# A minibinder for the sheet edge and flanking helices of an rRNA methyltransferase

An exposed β-strand offers backbone hydrogen bonds, but water can satisfy those too. A binder must pair with it while covering nearby nonpolar side chains and accommodating the charges among them. That was the problem posed by the 16S rRNA (adenine1518-N6/adenine1519-N6)-dimethyltransferase from Hyphomicrobiales. All structures, and all verdicts on whether binding rose, fell or held, came from computation rather than measurement.

Target sequence, possibly a single domain: MFQREVAKRITATPHSPHYGRLSVLIGWRAIAKIAFDVPPQAFTPIPKVTSSVVHIIPRPQPLSCSTQKLSLVTKAAFGQKRKMLRQSLKTIGGEILLEKSGIDGTRRAETLSISEFVSLANLVI

Starting 64-residue binder: DDDVEFILEEIREEAKEEAKKNGDSKPVFVIVESPKSFVVLFAPFPSPNFFPAEKILRSYLSQQ

The two are predicted to dock like this:
């Protein structure tokens, strides 16, 4: 149940309903994909749900970024995901942050690439 | 390595929070590593009776 939800969040890309904070943090450090599903019959005892296998390939040179700042930005942005970024990021620099990064503040968090989130994080004071 | 541990810790925390929201039991993971990557299976229950998870995962990695 929750296993599939977490697997989808790990592997989600922008515009997906599963794209969120985990997607950005993992995607920053790795390339991740759902490798295959394990049918219930492979387990003993047989569970009610299908399990997912995620293949994770750490990036040899991830974009330079502070984990703490990226976590802060993604928490703010996805904490109010229905809002424009200029509103959701108010508490951490808002318009100044968006102006310096060149990111349009009318966008929502779900539309930003990992590199765009990293750009925001690198500008957080 | 540091990247693997960061990735696994974020996954564990997200799964732990998701389980708490749903009132579910503690999440269980089967992890198999190779030199360049790793695979994570989100197991359906906390018991170590996931037979033959490691063999399946190692077979997958050997073909990559």
């Amino acid at each position: 149940m929750f296993q599939r939800e977490v697997a989808k969040r790990i592997t989600a890309t922008p515009h997906s309903p599963h794209y969120g904070r985990l997607s950005v943090l993992i995607g920053w450090r790795a390339i991740a994909k759902i490798a295959f599903d394990v049918p219930p019959q492979a387990f003993t005892p047989i569970p009610k749900v299908t399990s997912s296998v995620v293949h994770i390939i750490p990036r040899p040179q991830p974009l330079s970024c502070s984990t703490q700042k990226l976590s802060l930005v993604t928490k703010a942005a996805f904490g109010q995901k229905r809002k424009m970024l200029r509103q959701s990021l108010k508490t951490i620099g808002g318009e100044i942050l968006l102006e310096k990064s060149g990111i349009d503040g009318t966008r929502r968090a779900e539309t930003l690439s990992i590199s765009e989130f990293v750009s925001l994080a690198n500008l957080v004071i | 390595d540091d990247d693997v541990e960061f990735i696994l810790e974020e996954i564990r925390e997200e799964a732990k929070e998701e389980a708490k929201k749903n009132g579910d039991s503690k999440p269980v993971f089967v992890i198999v590593e190779s030199p360049k990557s790793f695979v994570v299976l989100f197991a359906p229950f906390p018991s170590p009776n996931f037979f033959p998870a490691e063999k399946i995962l190692r077979s997958y990695l050997s073909q990559q």

The binder's second strand paired with target Val54 and Ile56. Its first helix lay across the target's helices, from Arg29 to Phe2, and its second helix covered target Phe36 and His55. Every mutation was in the binder, and each variant was compared with its parent, the best design at that point.

## The helical face and adjoining strand

The first variant combined aspartate 2 to asparagine, phenylalanine 42 to glycine and leucine 57 to alanine. Its predicted binding was judged far worse than the parent's. Binder Phe42 had rested on target Gln3, Val6, Ala7 and Ile10, contacts that glycine could not supply, and Ala57 no longer reached target Val53. Both truncations probably cost nonpolar burial.

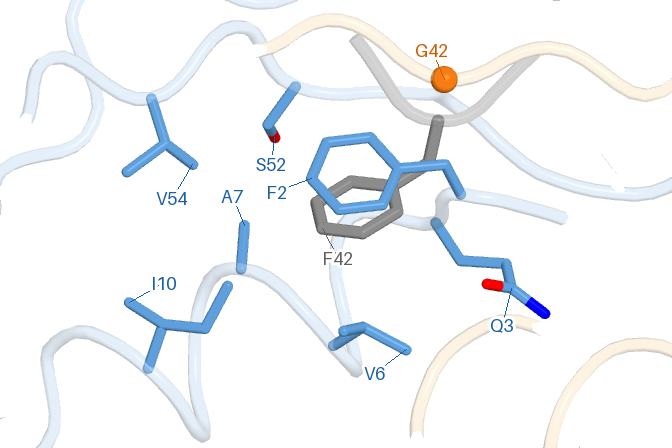
Phenylalanine 42 to glycine near target Gln3, Val6, Ala7 and Ile10, with the old side chain gray, the new orange and target residues blue. These views use one predicted model apiece and draw its polar contacts as dashes; the description keeps to bonds found in a majority of the models.

With aspartate 3 to tyrosine, phenylalanine 45 to aspartate and tyrosine 60 to serine, modelled affinity sank far below the parent's. Binder Tyr3 traded a salt bridge to target Arg29 for packing and hydrogen bonds to the target backbone. Binder Asp45 left the target's Phe43–Pro47 loop, and Ser60 lost target Ala35 and His55. Removing two aromatic rings may have outweighed the gains.

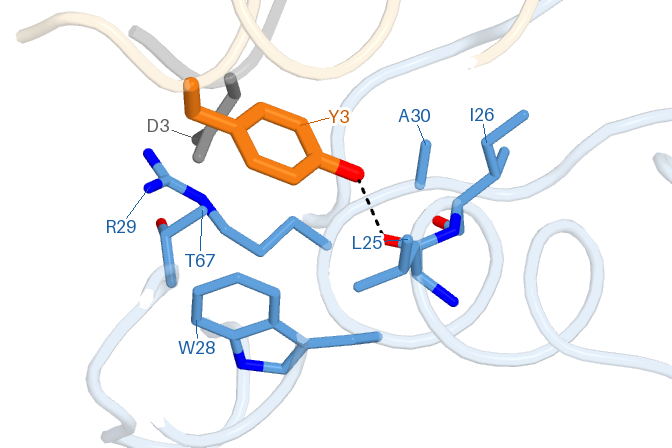
Aspartate 3 to tyrosine near target Leu25, Ile26, Trp28 and Arg29, with the old binder overlaid on the new pose.

For phenylalanine 6 to glutamate, isoleucine 11 to glycine and leucine 41 to methionine, the model indicated severely impaired binding. Binder Phe6 had touched target Leu25, Trp28, Arg29 and Thr67; glutamate held none of them, despite the nearby arginine. Binder Gly11 lost target Ile10 and may have loosened its own helix, while Met41 kept leucine's partners.

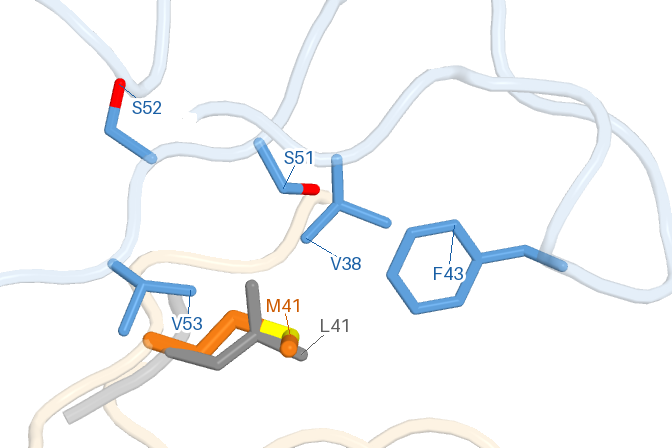
Leucine 41 to methionine beside target Phe43, Ser51 and Val53.

Following aspartate 3 to phenylalanine, phenylalanine 6 to methionine and glutamate 18 to alanine, predicted affinity turned out lower. Binder Phe3 reached target Ala30 and Pro58, but Met6 retained only target Arg29. The salt bridges from binder positions 3 and 18, to target Arg29 and Arg9, both disappeared.

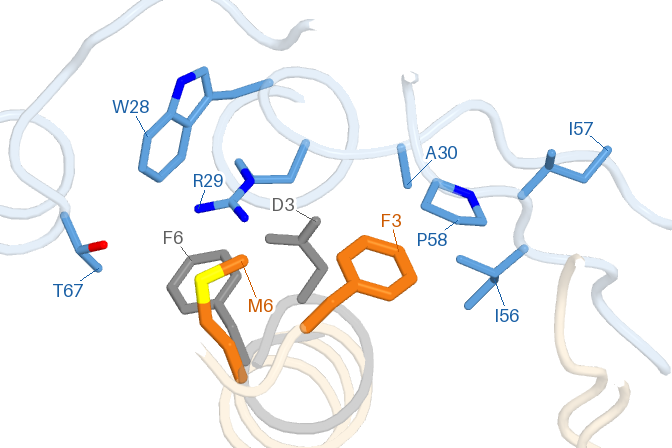
Aspartate 3 to phenylalanine and phenylalanine 6 to methionine near target Trp28, Arg29, Ala30 and Pro58.

## The paired strand and the loop beyond it

In silico, proline 44 to methionine with phenylalanine 51 to tyrosine sharply reduced affinity. Binder residue 44 moved from target Phe43 and Pro47 to Phe2 and Gln3, while residue 51 made no stable contact in either form. Proline restricts the backbone, so losing it may have reshaped the loop.

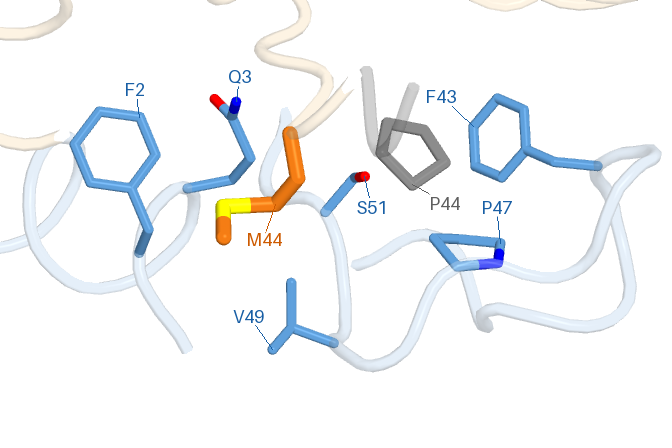
Proline 44 to methionine among target Phe2, Gln3, Phe43 and Pro47.

When alanine 15 to phenylalanine, phenylalanine 38 to tyrosine and valine 40 to tyrosine were introduced, the modelled complex was much weaker. The strand pairing survived, and binder Phe15 gained packing on target Gln3 and Val6. However, binder Tyr38 lost side-chain contact with target Ile56, and Phe42 lost target Val6, suggesting crowding.

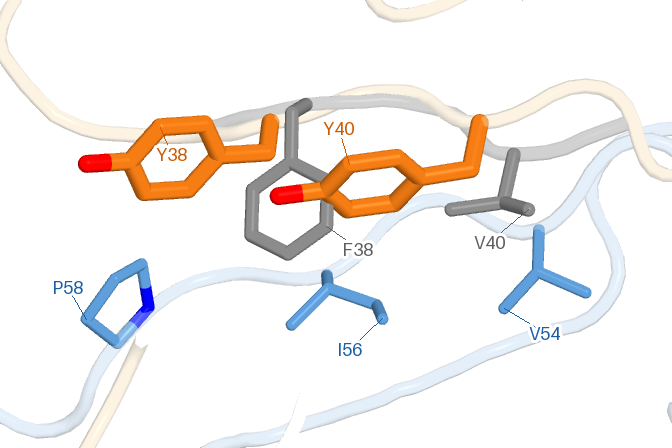
Phenylalanine 38 to tyrosine and valine 40 to tyrosine along target Val54, Ile56 and Pro58.

Phenylalanine 6 to methionine, phenylalanine 38 to leucine and proline 44 to valine were assessed together, and predicted binding was far worse. Binder Met6 lost target Leu25, Leu38 lost target Pro58, and Val44 shifted to target Gln3. All three stayed nonpolar, so shape presumably mattered as well.

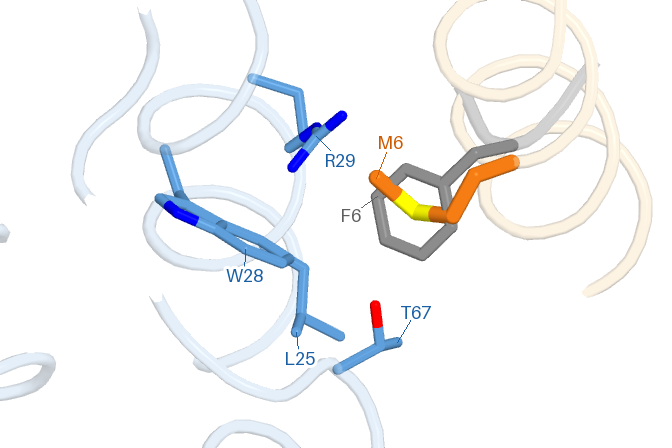
Phenylalanine 6 to methionine beside target Leu25, Trp28, Arg29 and Thr67.

## The target's N-terminal helix and sheet edge

With isoleucine 7 to leucine, glutamate 18 to leucine and phenylalanine 42 to isoleucine, modelled affinity rose above the parent's. Binder Leu7 exchanged target Ile56 for Ala30. Binder Leu18 gave up the salt bridge to target Arg9 but lay against target Phe2, Glu5 and Arg9, while Ile42 kept target Gln3 and Val6. Leucine's nonpolar surface and isoleucine's preference for strands may have helped, though neither was isolated. This variant became the parent.

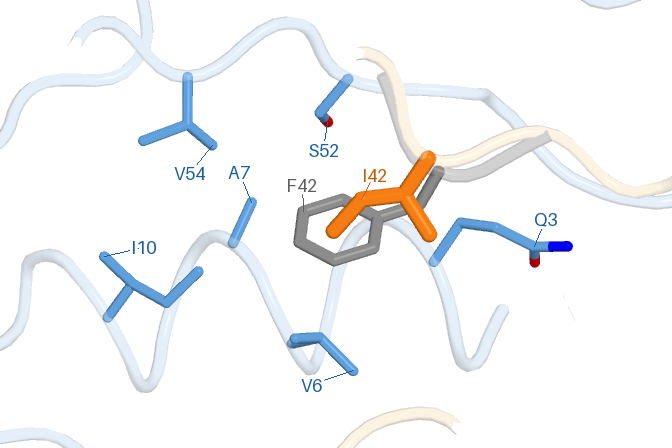
Phenylalanine 42 to isoleucine near target Gln3, Val6, Ala7 and Ile10.

The model's verdict on aspartate 3 to phenylalanine with phenylalanine 38 to methionine was greatly impaired binding. Binder Phe3 again replaced the salt bridge to target Arg29 with packing, while Met38 preserved the contacts with target Ile56. The lost charge pair or methionine's flexibility could have been responsible.

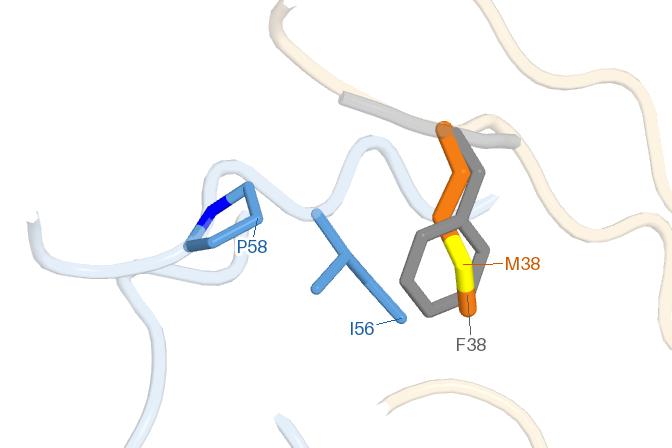
Phenylalanine 38 to methionine beside target Ile56 and Pro58.

After glutamate 14 to aspartate and phenylalanine 38 to leucine, computed affinity came out lower. The shorter binder Asp14 kept its salt bridge to target Arg9 but no longer packed along that side chain. Binder Leu38 still held target Ile56. These modest changes only partly explained the result.

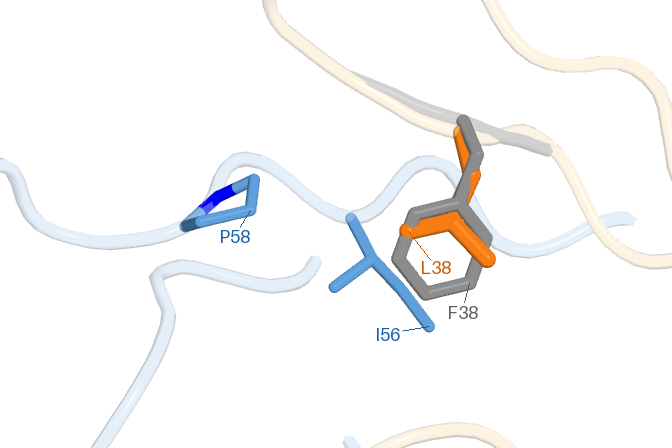
Phenylalanine 38 to leucine beside target Ile56 and Pro58.

In silico, affinity declined with proline 27 to phenylalanine and leucine 41 to tyrosine. Binder Phe27 stayed on target Phe2, and Tyr41 added target Phe43 and a hydrogen bond to target Ser51. Yet binder Phe45 lost target Pro45 and Pro47, perhaps displaced by the larger tyrosine.

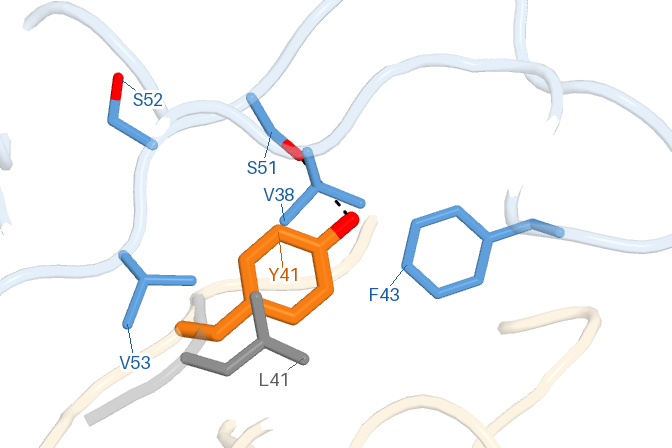
Leucine 41 to tyrosine beside target Phe43, Ser51 and Val53.

## The helix contacts and their bordering loops

Once leucine 7 to asparagine, phenylalanine 50 to isoleucine and leucine 61 to phenylalanine were introduced, the predicted complex was far weaker. No reliable pose emerged, so new contacts could not be read. The original residues had covered target Ile26, Phe43 and His55, respectively; a polar amide beside target Ile26 was one plausible liability.

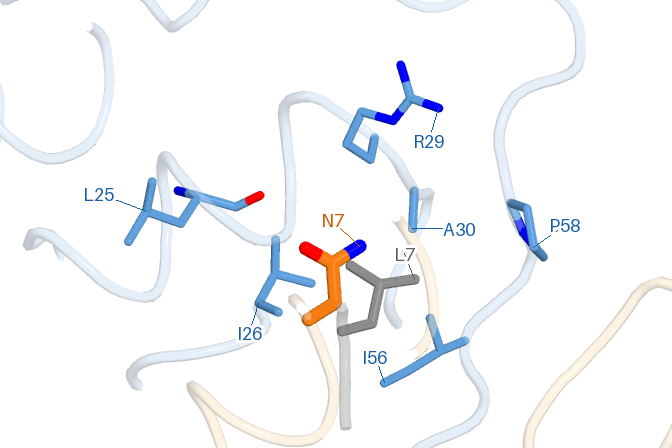
Leucine 7 to asparagine near target Ile26, Arg29 and Ala30.

Leucine 7 to isoleucine with aspartate 24 to isoleucine was weighed against the parent, and its predicted binding was judged better. Binder Ile7 regained target Ile56, and Phe38 recovered target Pro58. Binder Ile24 put a hydrocarbon side chain against target Phe2, probably a more suitable neighbor for that ring than a carboxylate. Both mutations were carried forward in the new parent.

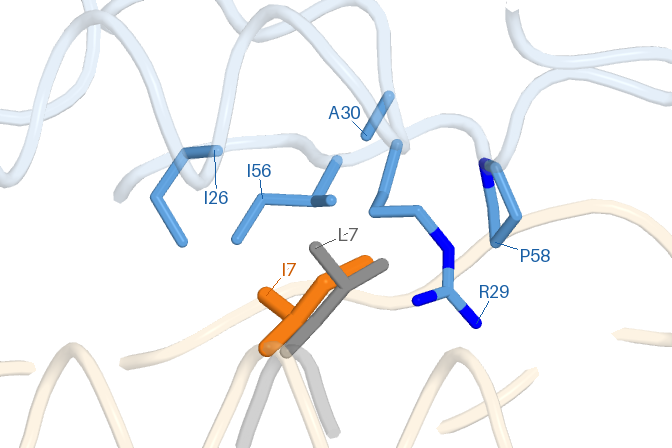
Leucine 7 to isoleucine among target Ile26, Arg29, Ala30 and Ile56.

With isoleucine 7 to leucine, phenylalanine 38 to tyrosine and proline 44 to alanine, expected affinity fell far below the parent's. Binder Leu7 moved onto target Leu25 and Trp28 as Phe6 lost them. Binder Tyr38 again stopped packing on target Ile56, and Ala44 left target Gln3 and Val49 for Phe2. Leucine 7 had been tolerated earlier, which cast more suspicion on the other two mutations.

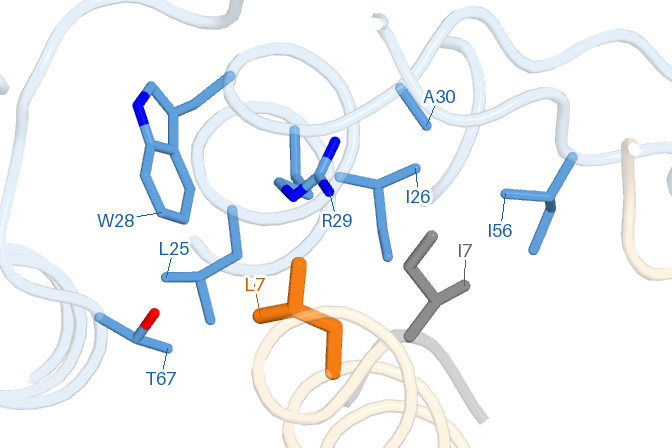
Isoleucine 7 to leucine among target Leu25, Ile26, Trp28, Arg29 and Ile56.

For glutamate 17 to lysine with asparagine 49 to glutamine, the model reported impaired binding. Neither new residue contacted the target consistently, and binder Asn49 had only grazed target Phe43. Binder Phe45 and Pro48 lost contacts with the target loop, hinting at an indirect effect.

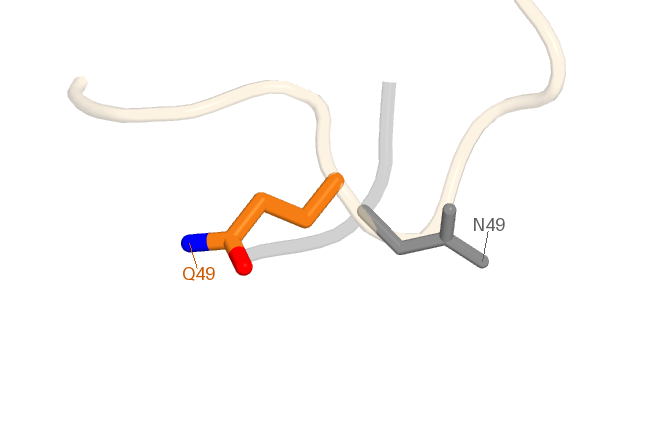
Asparagine 49 to glutamine, with no target residue near enough to draw.

Following valine 4 to phenylalanine and asparagine 49 to glutamine, predicted affinity was lower. Unlike valine, binder Phe4 reached target Arg29, Ala30, Ile56 and Pro58, but binder Phe6 lost target Leu25, Trp28 and Arg29. One ring apparently gained at the other's expense. Binder Gln49 only brushed target Thr44.

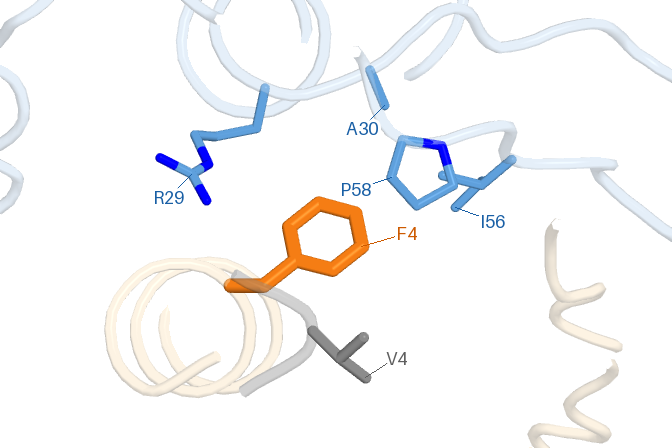
Valine 4 to phenylalanine near target Arg29, Ala30, Ile56 and Pro58, with the old binder overlaid on the new pose.

In silico, alanine 43 to glycine with asparagine 49 to glutamine also lowered affinity. Both positions had only marginal contacts before and after, though binder Ala15 and Pro27 lost target Phe2. The recurring decline with Gln49 suggested that asparagine supported the binder's loop, but that mutation was never tested alone.

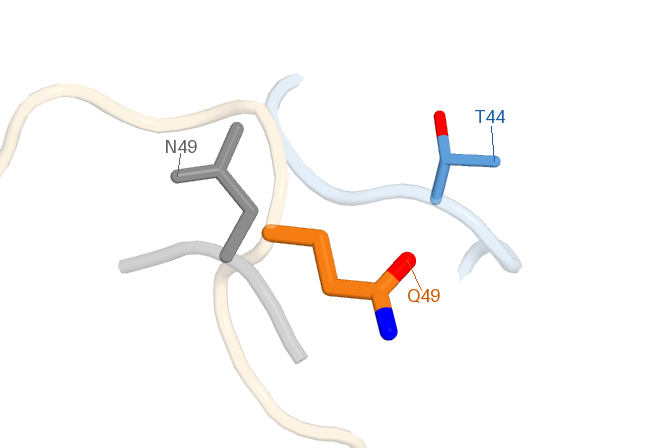
Asparagine 49 to glutamine near target Thr44.

When glutamate 14 to lysine, leucine 57 to glutamine and tyrosine 60 to leucine were introduced, the modelled complex was much weaker, and its pose was uncertain. Judging from the parent, lysine would have put a like charge by target Arg9, glutamine a polar group on target Val53, and leucine would have forfeited the hydrogen bond to target His55.

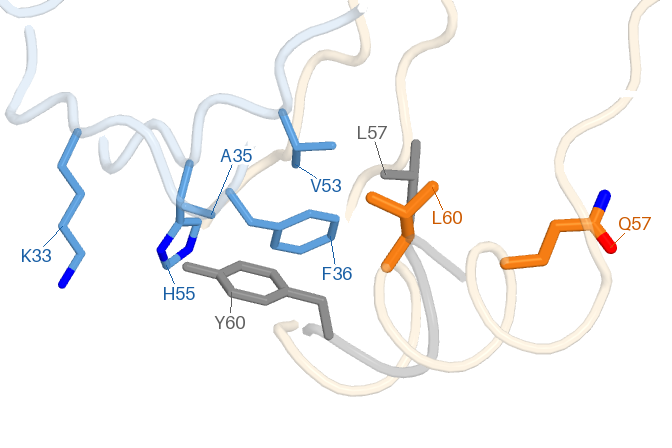
Tyrosine 60 to leucine and leucine 57 to glutamine near target Ala35, Phe36, Val53 and His55.

## What the target wants

The best design differed from the start by glutamate 18 to leucine, aspartate 24 to isoleucine and phenylalanine 42 to isoleucine. It was predicted to bind far better, with a confidently modelled interface.

Its sequence: DDDVEFILEEIREEAKELAKKNGISKPVFVIVESPKSFVVLIAPFPSPNFFPAEKILRSYLSQQ

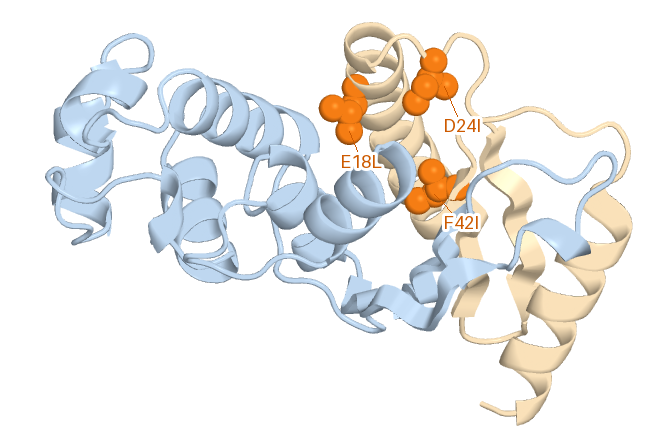
The whole final complex, with the target pale blue, the binder pale orange and side chains differing from the start as orange spheres.

The predictions favored a strand paired through binder residues 38, 40 and 42 with target Ile56, Val54 and Ser52, flanked by fitted nonpolar side chains. Aliphatic residues suited binder positions 18, 24 and 42 around target Phe2, position 7 against target Ile26, and positions 41 and 57 over target Val53. Aromatics were favored at binder Phe6 by target Trp28, Phe38 by target Ile56, Phe45 on the target loop and Tyr60 by target His55. So were the acidic binder Asp3 and Glu14, facing target Arg29 and Arg9, and the loop residues Pro44 and Asn49.

Because mutations came in groups, these preferences remained inferences. The predictions argued against truncating packed side chains, placing polar groups on nonpolar patches, and adding large rings that gained contacts while their neighbors lost them.